User: Which surface does this antibody Fv cover on its target, a (2Fe-2S) ferredoxin domain-containing protein from Eubacteriales?

Target: MKFSVCVGSACHVKGSYNVLLTLRQLVEEYSLHDQVEVAQMFCDGECVEGVKVRIDDQEIVSLTGAGTRDFFFEKCGHLIEQQ

Starting design: VH: QVQLQQPGAELVKPGASVKLSCKASGYTITDHEMNWVKQRPGQGLEWIGNIVALFDFINYNERFKSKATLTVDTSSSTAYMQLSSLTSDDSAVYYCARAELLDDKMDYWGQGTLVTVSA VL: EIVMTQAAPSVPVTPGESVSISCRSSKSLLDLDGNTWLYWFLQRPGQSPQLLIYRVSNRFSGVPDRFSGSGSGTAFTLRISRVEAEDVGVYYCLQDYSKEDTFGAGTKLELK

Reply: It covers a helical stretch and the neighboring loops. With each chain numbered sequentially, VH F55, F57 and L102 gather around target Y17, while VH E33, VH D104 and VL D96 form salt bridges with target K14. CDR-L1 reaches target H12, E49 and T64. Every structure and outcome here is computed, with no binding measured.

User: What happens with F to Y at position 55 in VH, plus L to A at position 32 and D to Y at position 33 in VL?

Reply: Predicted binding is reduced. Originally, VH F55 rests on target Y17, L20 and L21, VL L32 touches target E49, and VL D33 hydrogen-bonds to the target backbone at G65 and A66. The variant cannot be placed reliably, so its contacts are unknown.

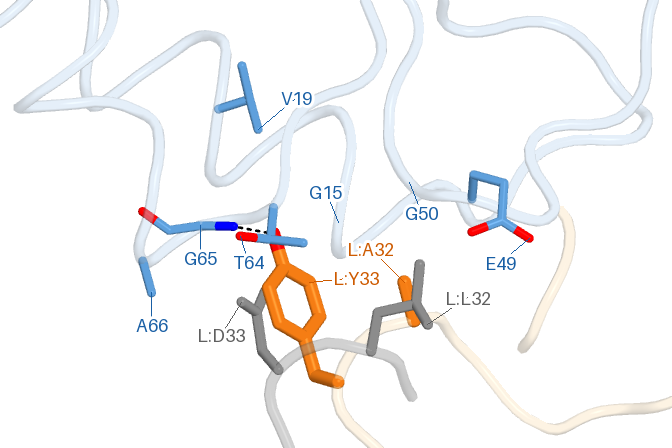
VL D to Y at position 33 and L to A at position 32, old side chains gray and new orange, with target E49, T64 and G65 in blue. Each close-up shows one of several predicted models, with close polar atoms joined by dashes; the text counts only contacts that most of the models share.

User: And VH L to W at position 54 with VL D to Y at position 96?

Reply: This variant is predicted to bind more weakly. VH L54 only grazes target L21, whereas VL D96 pairs with target K14. Losing that charge may matter, but no dependable pose emerges to confirm it.

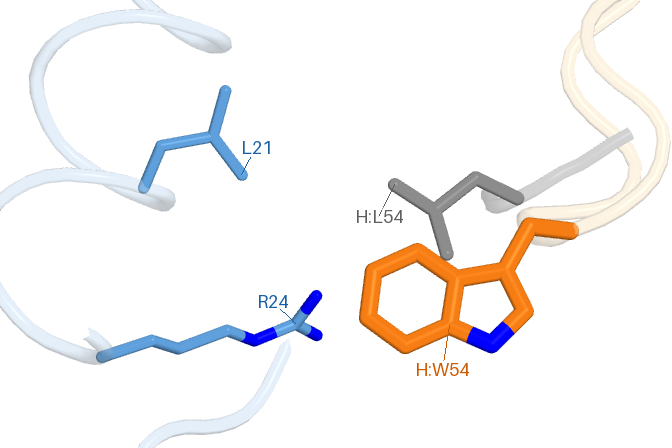
VH L to W at position 54, overlaid on the earlier pose beside target L21 and R24.

User: What about D to K at position 33 and S to D at position 98, both in VL?

Reply: The calculation disfavors them. Lysine cannot accept hydrogen bonds from the target backbone as VL D33 can, and VL S98 had scarcely reached target C11. Where the new side chains sit is uncertain.

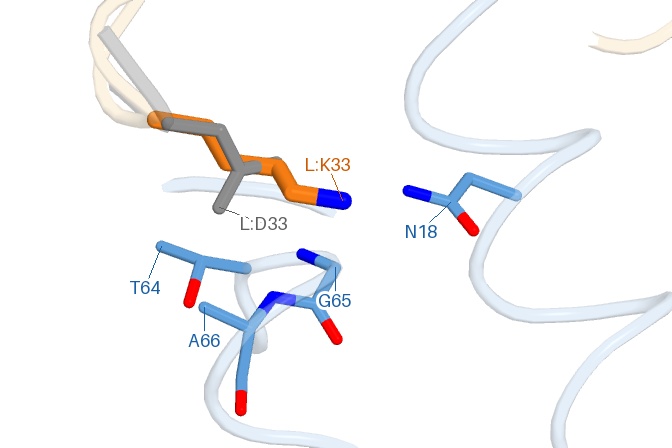
VL D to K at position 33, overlaid on the earlier pose near target G65 and A66.

User: In VH, E to K at position 33 with D to V at position 104?

Reply: Predicted binding is weaker. Both mutations remove salt-bridge partners of target K14, and the new lysine might repel it, though the complex is too uncertain to tell.

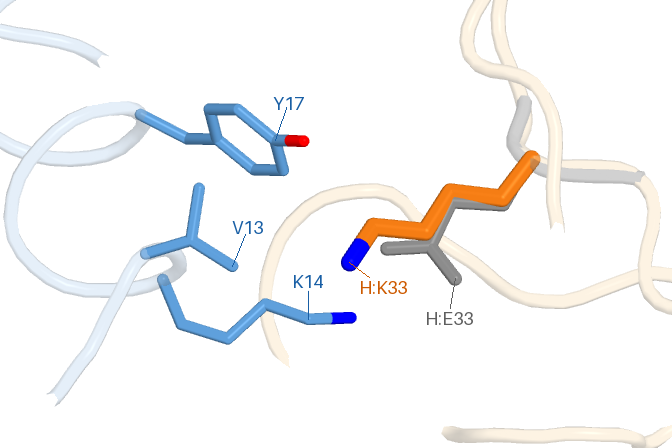
VH E to K at position 33, overlaid on the earlier pose near target K14 and Y17.

User: How do VH F to Y at position 57, VH D to L at position 104 and VL V to A at position 56 fare?

Reply: Predicted binding is about unchanged, so the starting design stays. VH Y57 keeps target V7 and Y17 but loses F42. The VH 104 salt bridge disappears, while the VH L101 backbone gains a hydrogen bond to target K14, perhaps compensating. VL 56 makes no lasting contact either way.

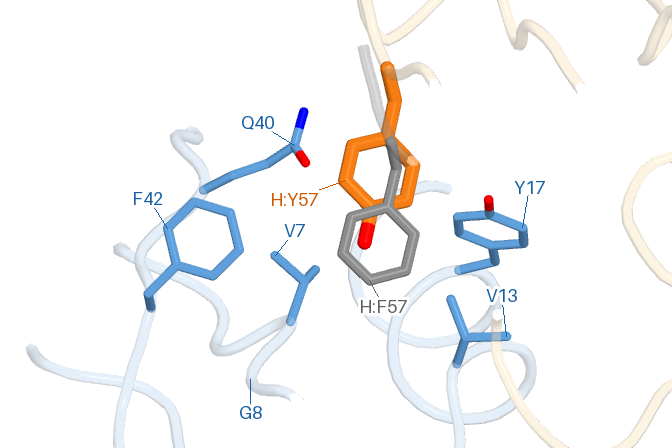
VH F to Y at position 57, with target V7, Y17 and F42.

User: And VH F to M at position 57 alone?

Reply: It is predicted to bind more tightly and becomes the best design so far. This CDR-H2 methionine also keeps target V7 and Y17 without F42. VH F55 now reaches target R24, VH L101 hydrogen-bonds to target K14, and VL W37 to target H12. A flexible hydrophobic side chain may let the surrounding loops settle.

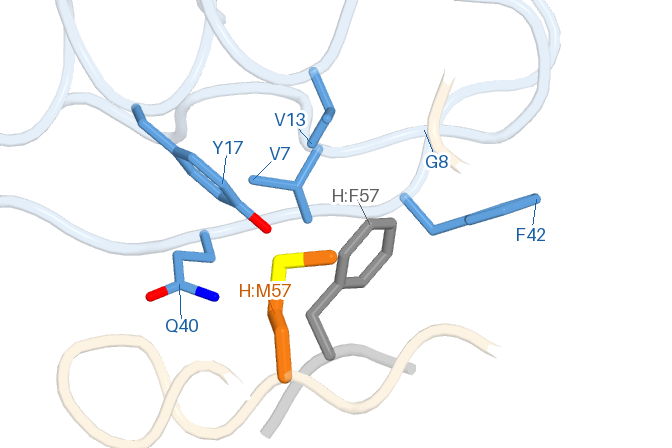
VH F to M at position 57, with target V7, Y17 and F42.

User: What of VH D to F at position 104, with VL L to E at position 32 and K to R at position 99?

Reply: Predicted binding stays much the same, and none is kept. VH 104 already lacks steady contact, and phenylalanine adds none. VL E32 trades target E49 and T64 for G50. VL R99, like the lysine, bonds to the target V7 backbone and touches V13.

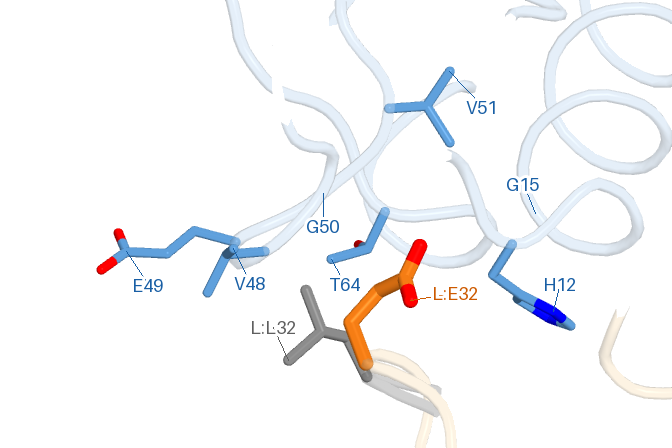
VL L to E at position 32, with target E49, G50 and T64.

User: VL W to E at position 37?

Reply: Predicted binding is reduced. The tryptophan lies against target H12 and K14 and hydrogen-bonds to H12, which the smaller glutamate merely brushes. VL D33 also loses its bond to target A66.

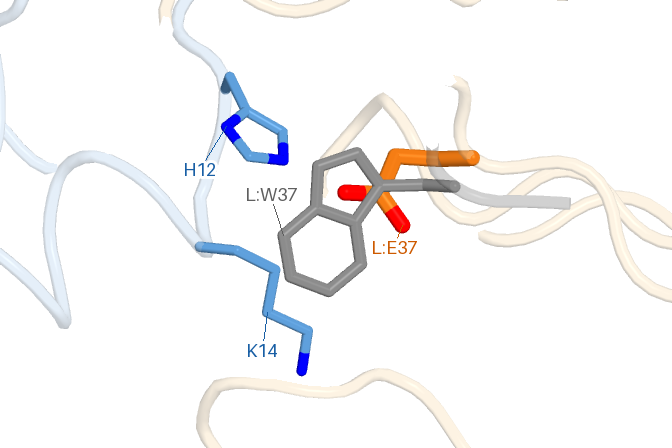
VL W to E at position 37, with target H12 and K14.

User: Suppose VL takes L to T at position 32, W to E at position 37 and S to L at position 98?

Reply: Predicted binding is improved, and all three carry forward. VL T32 leaves target T64, hydrogen-bonds to H12 and nestles against V48, E49 and G50. VL E37 touches target K14, and VL L98 reaches target A10. VH E33 switches from target K14 to a hydrogen bond with Y17. Since VL E37 alone is disfavored, its companions probably compensate, perhaps with threonine taking over the bond to the histidine.

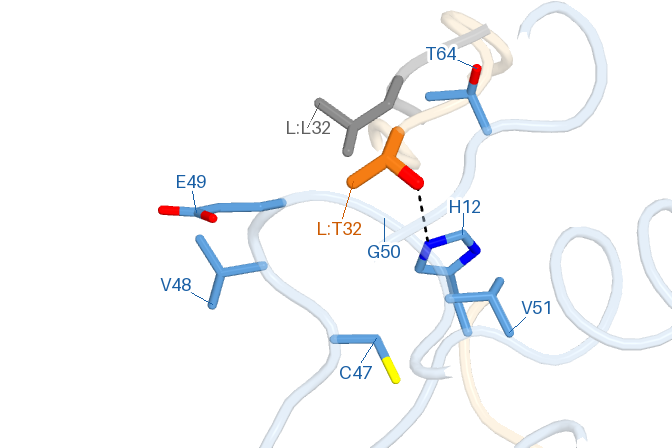
VL L to T at position 32, with target H12, V48, E49 and G50.

User: What does VH F to T at position 55 do?

Reply: It makes predicted binding much weaker, leaving no trustworthy pose. The phenylalanine spans target Y17, L20, L21 and R24, a largely hydrophobic helix face that small, polar threonine probably cannot cover.

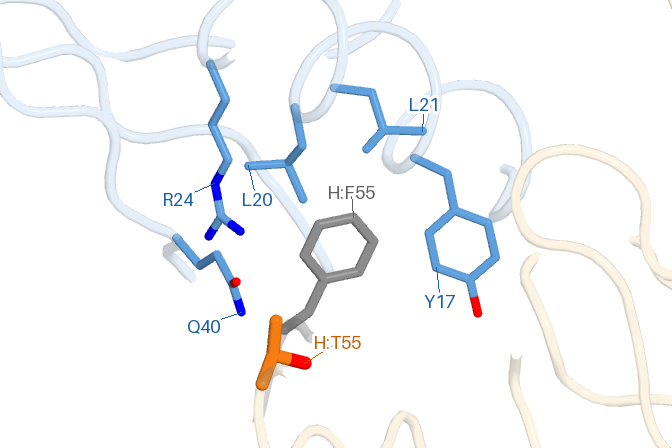
VH F to T at position 55, overlaid on the earlier pose against target Y17, L20 and L21.

User: And VH K to G at position 105?

Reply: Predicted binding is essentially unchanged, and lysine stays. Neither residue steadily touches the target, although neighboring VH D104 loses the backbone hydrogen bond it makes to target K14 in the best design so far.

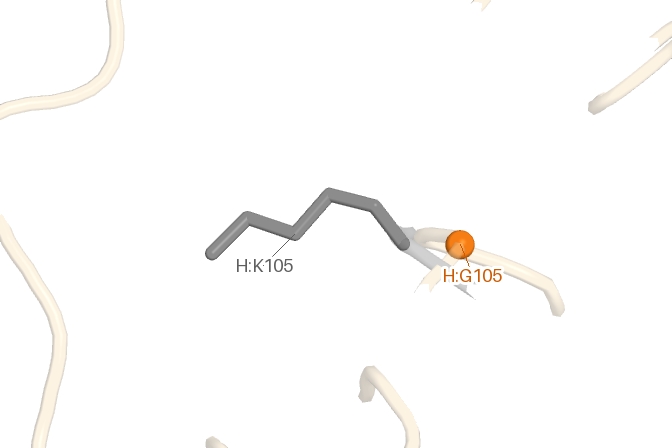
VH K to G at position 105, with no target residue near enough to draw.

User: How about VH E to D at position 100, with VL T to L at position 32 and K to L at position 99?

Reply: The calculation strongly disfavors this variant. VH D100 keeps the backbone bond to target K14. However, VL L32 loses the hydrogen bond to target H12, VL L99 loses that to target V7, and VH E33 swings from target Y17 back to K14. Both leucines still touch the target, suggesting that packing cannot replace those polar contacts.

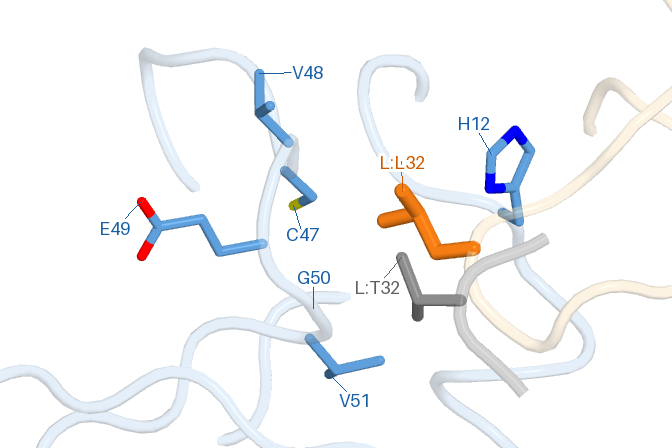
VL T to L at position 32, with target H12, V48 and G50.

User: In VH, E to F at position 33, L to I at position 54 and F to L at position 55?

Reply: Predicted binding falls sharply. Beforehand, VH E33 bonds to target Y17, the VH L54 backbone bonds to target R24, and VH F55 covers the helix between them. Without a credible new pose, no single mutation can be blamed.

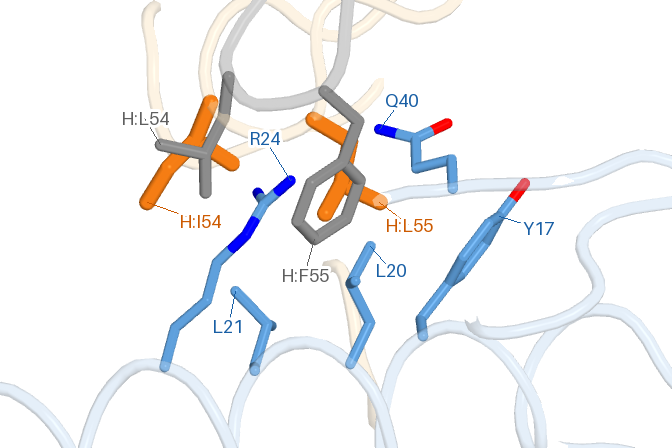
VH F to L at position 55 and L to I at position 54, with target Y17, L21 and R24.

User: What about VH L to M at position 101, with VL D to S at position 33 and R to W at position 55?

Reply: This variant is predicted to bind far more weakly. VH L101 had rested on target Y17 and L21, VL D33 had bonded to target N18 and G65, and VL R55 had skimmed target K14. The new arrangement is unresolved, leaving the cause open.

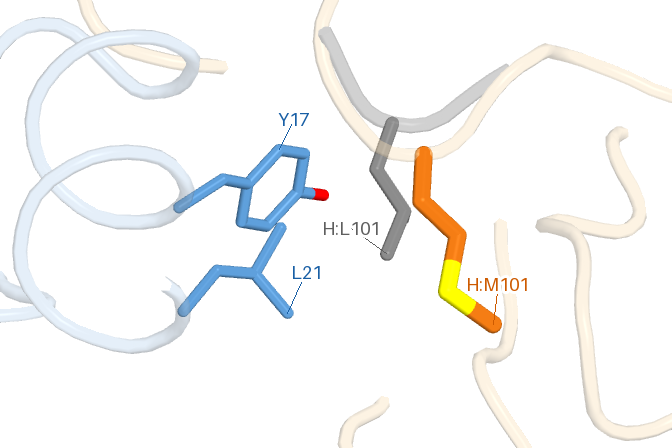
VH L to M at position 101, overlaid on the earlier pose beside target Y17 and L21.

User: And VH D to G at position 104 with VL D to G at position 96?

Reply: Predicted binding is stronger, making this the best design so far. VL 96 exchanges its salt bridge with target K14 for a backbone hydrogen bond, while VH 100, 101 and 104 lose their backbone bonds to that lysine. These contacts do not explain the gain, though glycine might relieve crowding or loop strain.

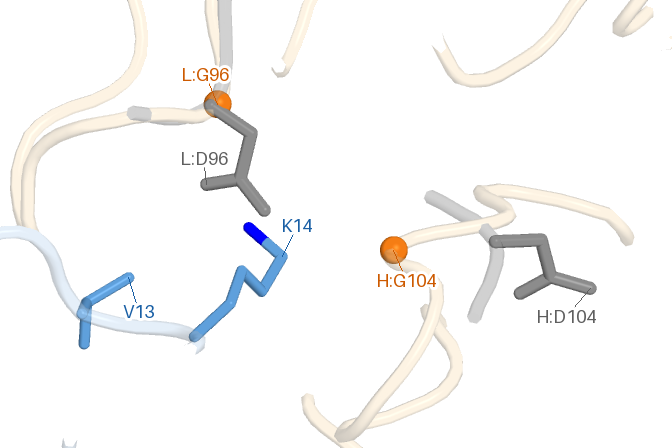
VL D to G at position 96 and VH D to G at position 104, with target V13 and K14.

User: VL D to E at position 31?

Reply: Predicted binding is greatly reduced. Either acid touches target H12, but VL T32 now loses its hold on that histidine and VL D33 its bond to target G65. The longer side chain may displace CDR-L1, and a new bond from VL E37 to target H12 apparently cannot compensate.

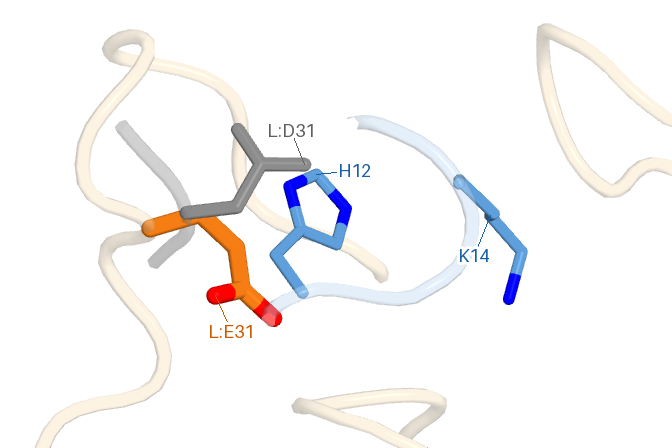
VL D to E at position 31, with target H12 and K14.

User: In VH, E to A at position 33 with L to F at position 101?

Reply: The pair is heavily disfavored by the calculation. Both original residues contact target Y17. Alanine cannot supply glutamate's hydrogen bond and phenylalanine may crowd the site, but there is no reliable pose to check.

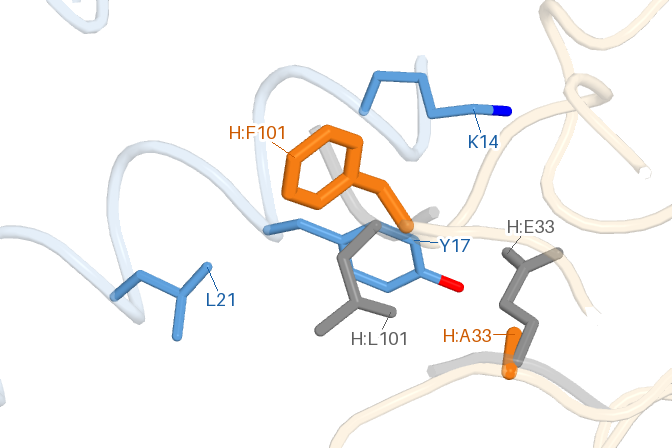
VH L to F at position 101 and E to A at position 33, overlaid on the earlier pose near target Y17.

User: What about VH L to F at position 102, with VL T to I at position 32 and D to Y at position 33?

Reply: Predicted binding is far weaker. VH L102 had fitted against target Y17, N18 and L21, while VL T32 and D33 had bonded to target H12 and G65. Added bulk and lost hydrogen bonds are plausible causes, although the variant's placement is uncertain.

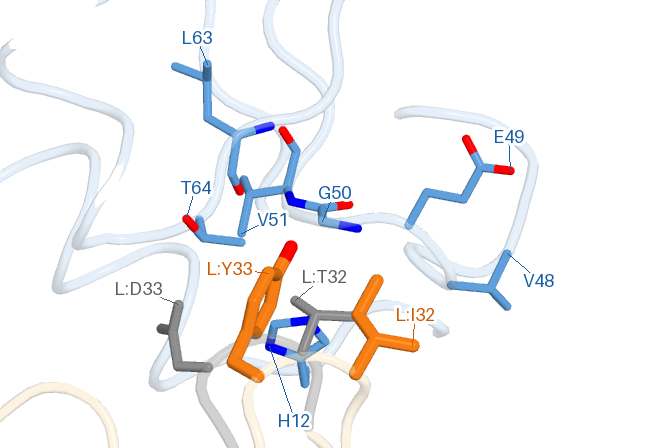
VL T to I at position 32 and D to Y at position 33, overlaid on the earlier pose near target H12, E49 and T64.

User: Which design is best overall?

Reply: It combines VH M57 and G104 with VL T32, E37, G96 and L98. It is predicted to bind far more tightly than the starting design, with a confidently modelled interface.

Final design: VH: QVQLQQPGAELVKPGASVKLSCKASGYTITDHEMNWVKQRPGQGLEWIGNIVALFDMINYNERFKSKATLTVDTSSSTAYMQLSSLTSDDSAVYYCARAELLDGKMDYWGQGTLVTVSA VL: EIVMTQAAPSVPVTPGESVSISCRSSKSLLDTDGNTELYWFLQRPGQSPQLLIYRVSNRFSGVPDRFSGSGSGTAFTLRISRVEAEDVGVYYCLQGYLKEDTFGAGTKLELK

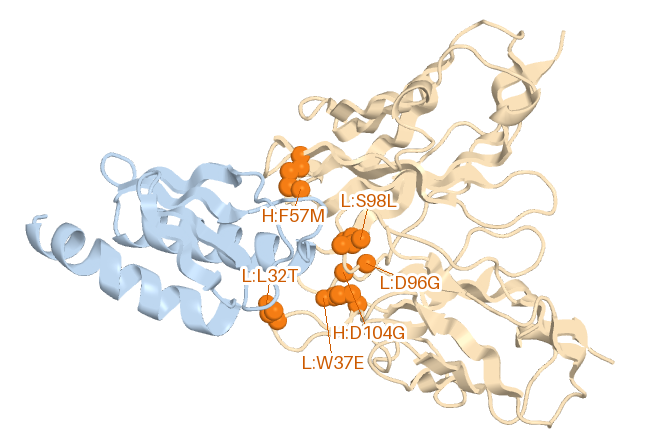
The final complex, target pale blue and binder pale orange, with side chains that differ from the start as orange spheres.

User: So what does this target want from a binder?

Reply: The predictions favor hydrophobic cover around target Y17 and L21, using aromatic VH F55, flexible VH M57 and leucines at VH 101 and 102, with VH E33 hydrogen-bonding to the tyrosine. Around target H12 and G65, they favor short polar side chains, namely VL D31, T32 and D33. In CDR-L3, VL L98 meets target A10, and a long basic residue at VL 99 reaches the target V7 backbone. Target K14 appears not to need salt bridges, since glycines at VL 96 and VH 104 are favored together.

The clearest things to avoid are a small polar residue at VH 55, a longer acid at VL 31, and VL E37 without its accompanying mutations. Every variant replacing VH E33 or VL D33 is also disfavored, though each carries other mutations too.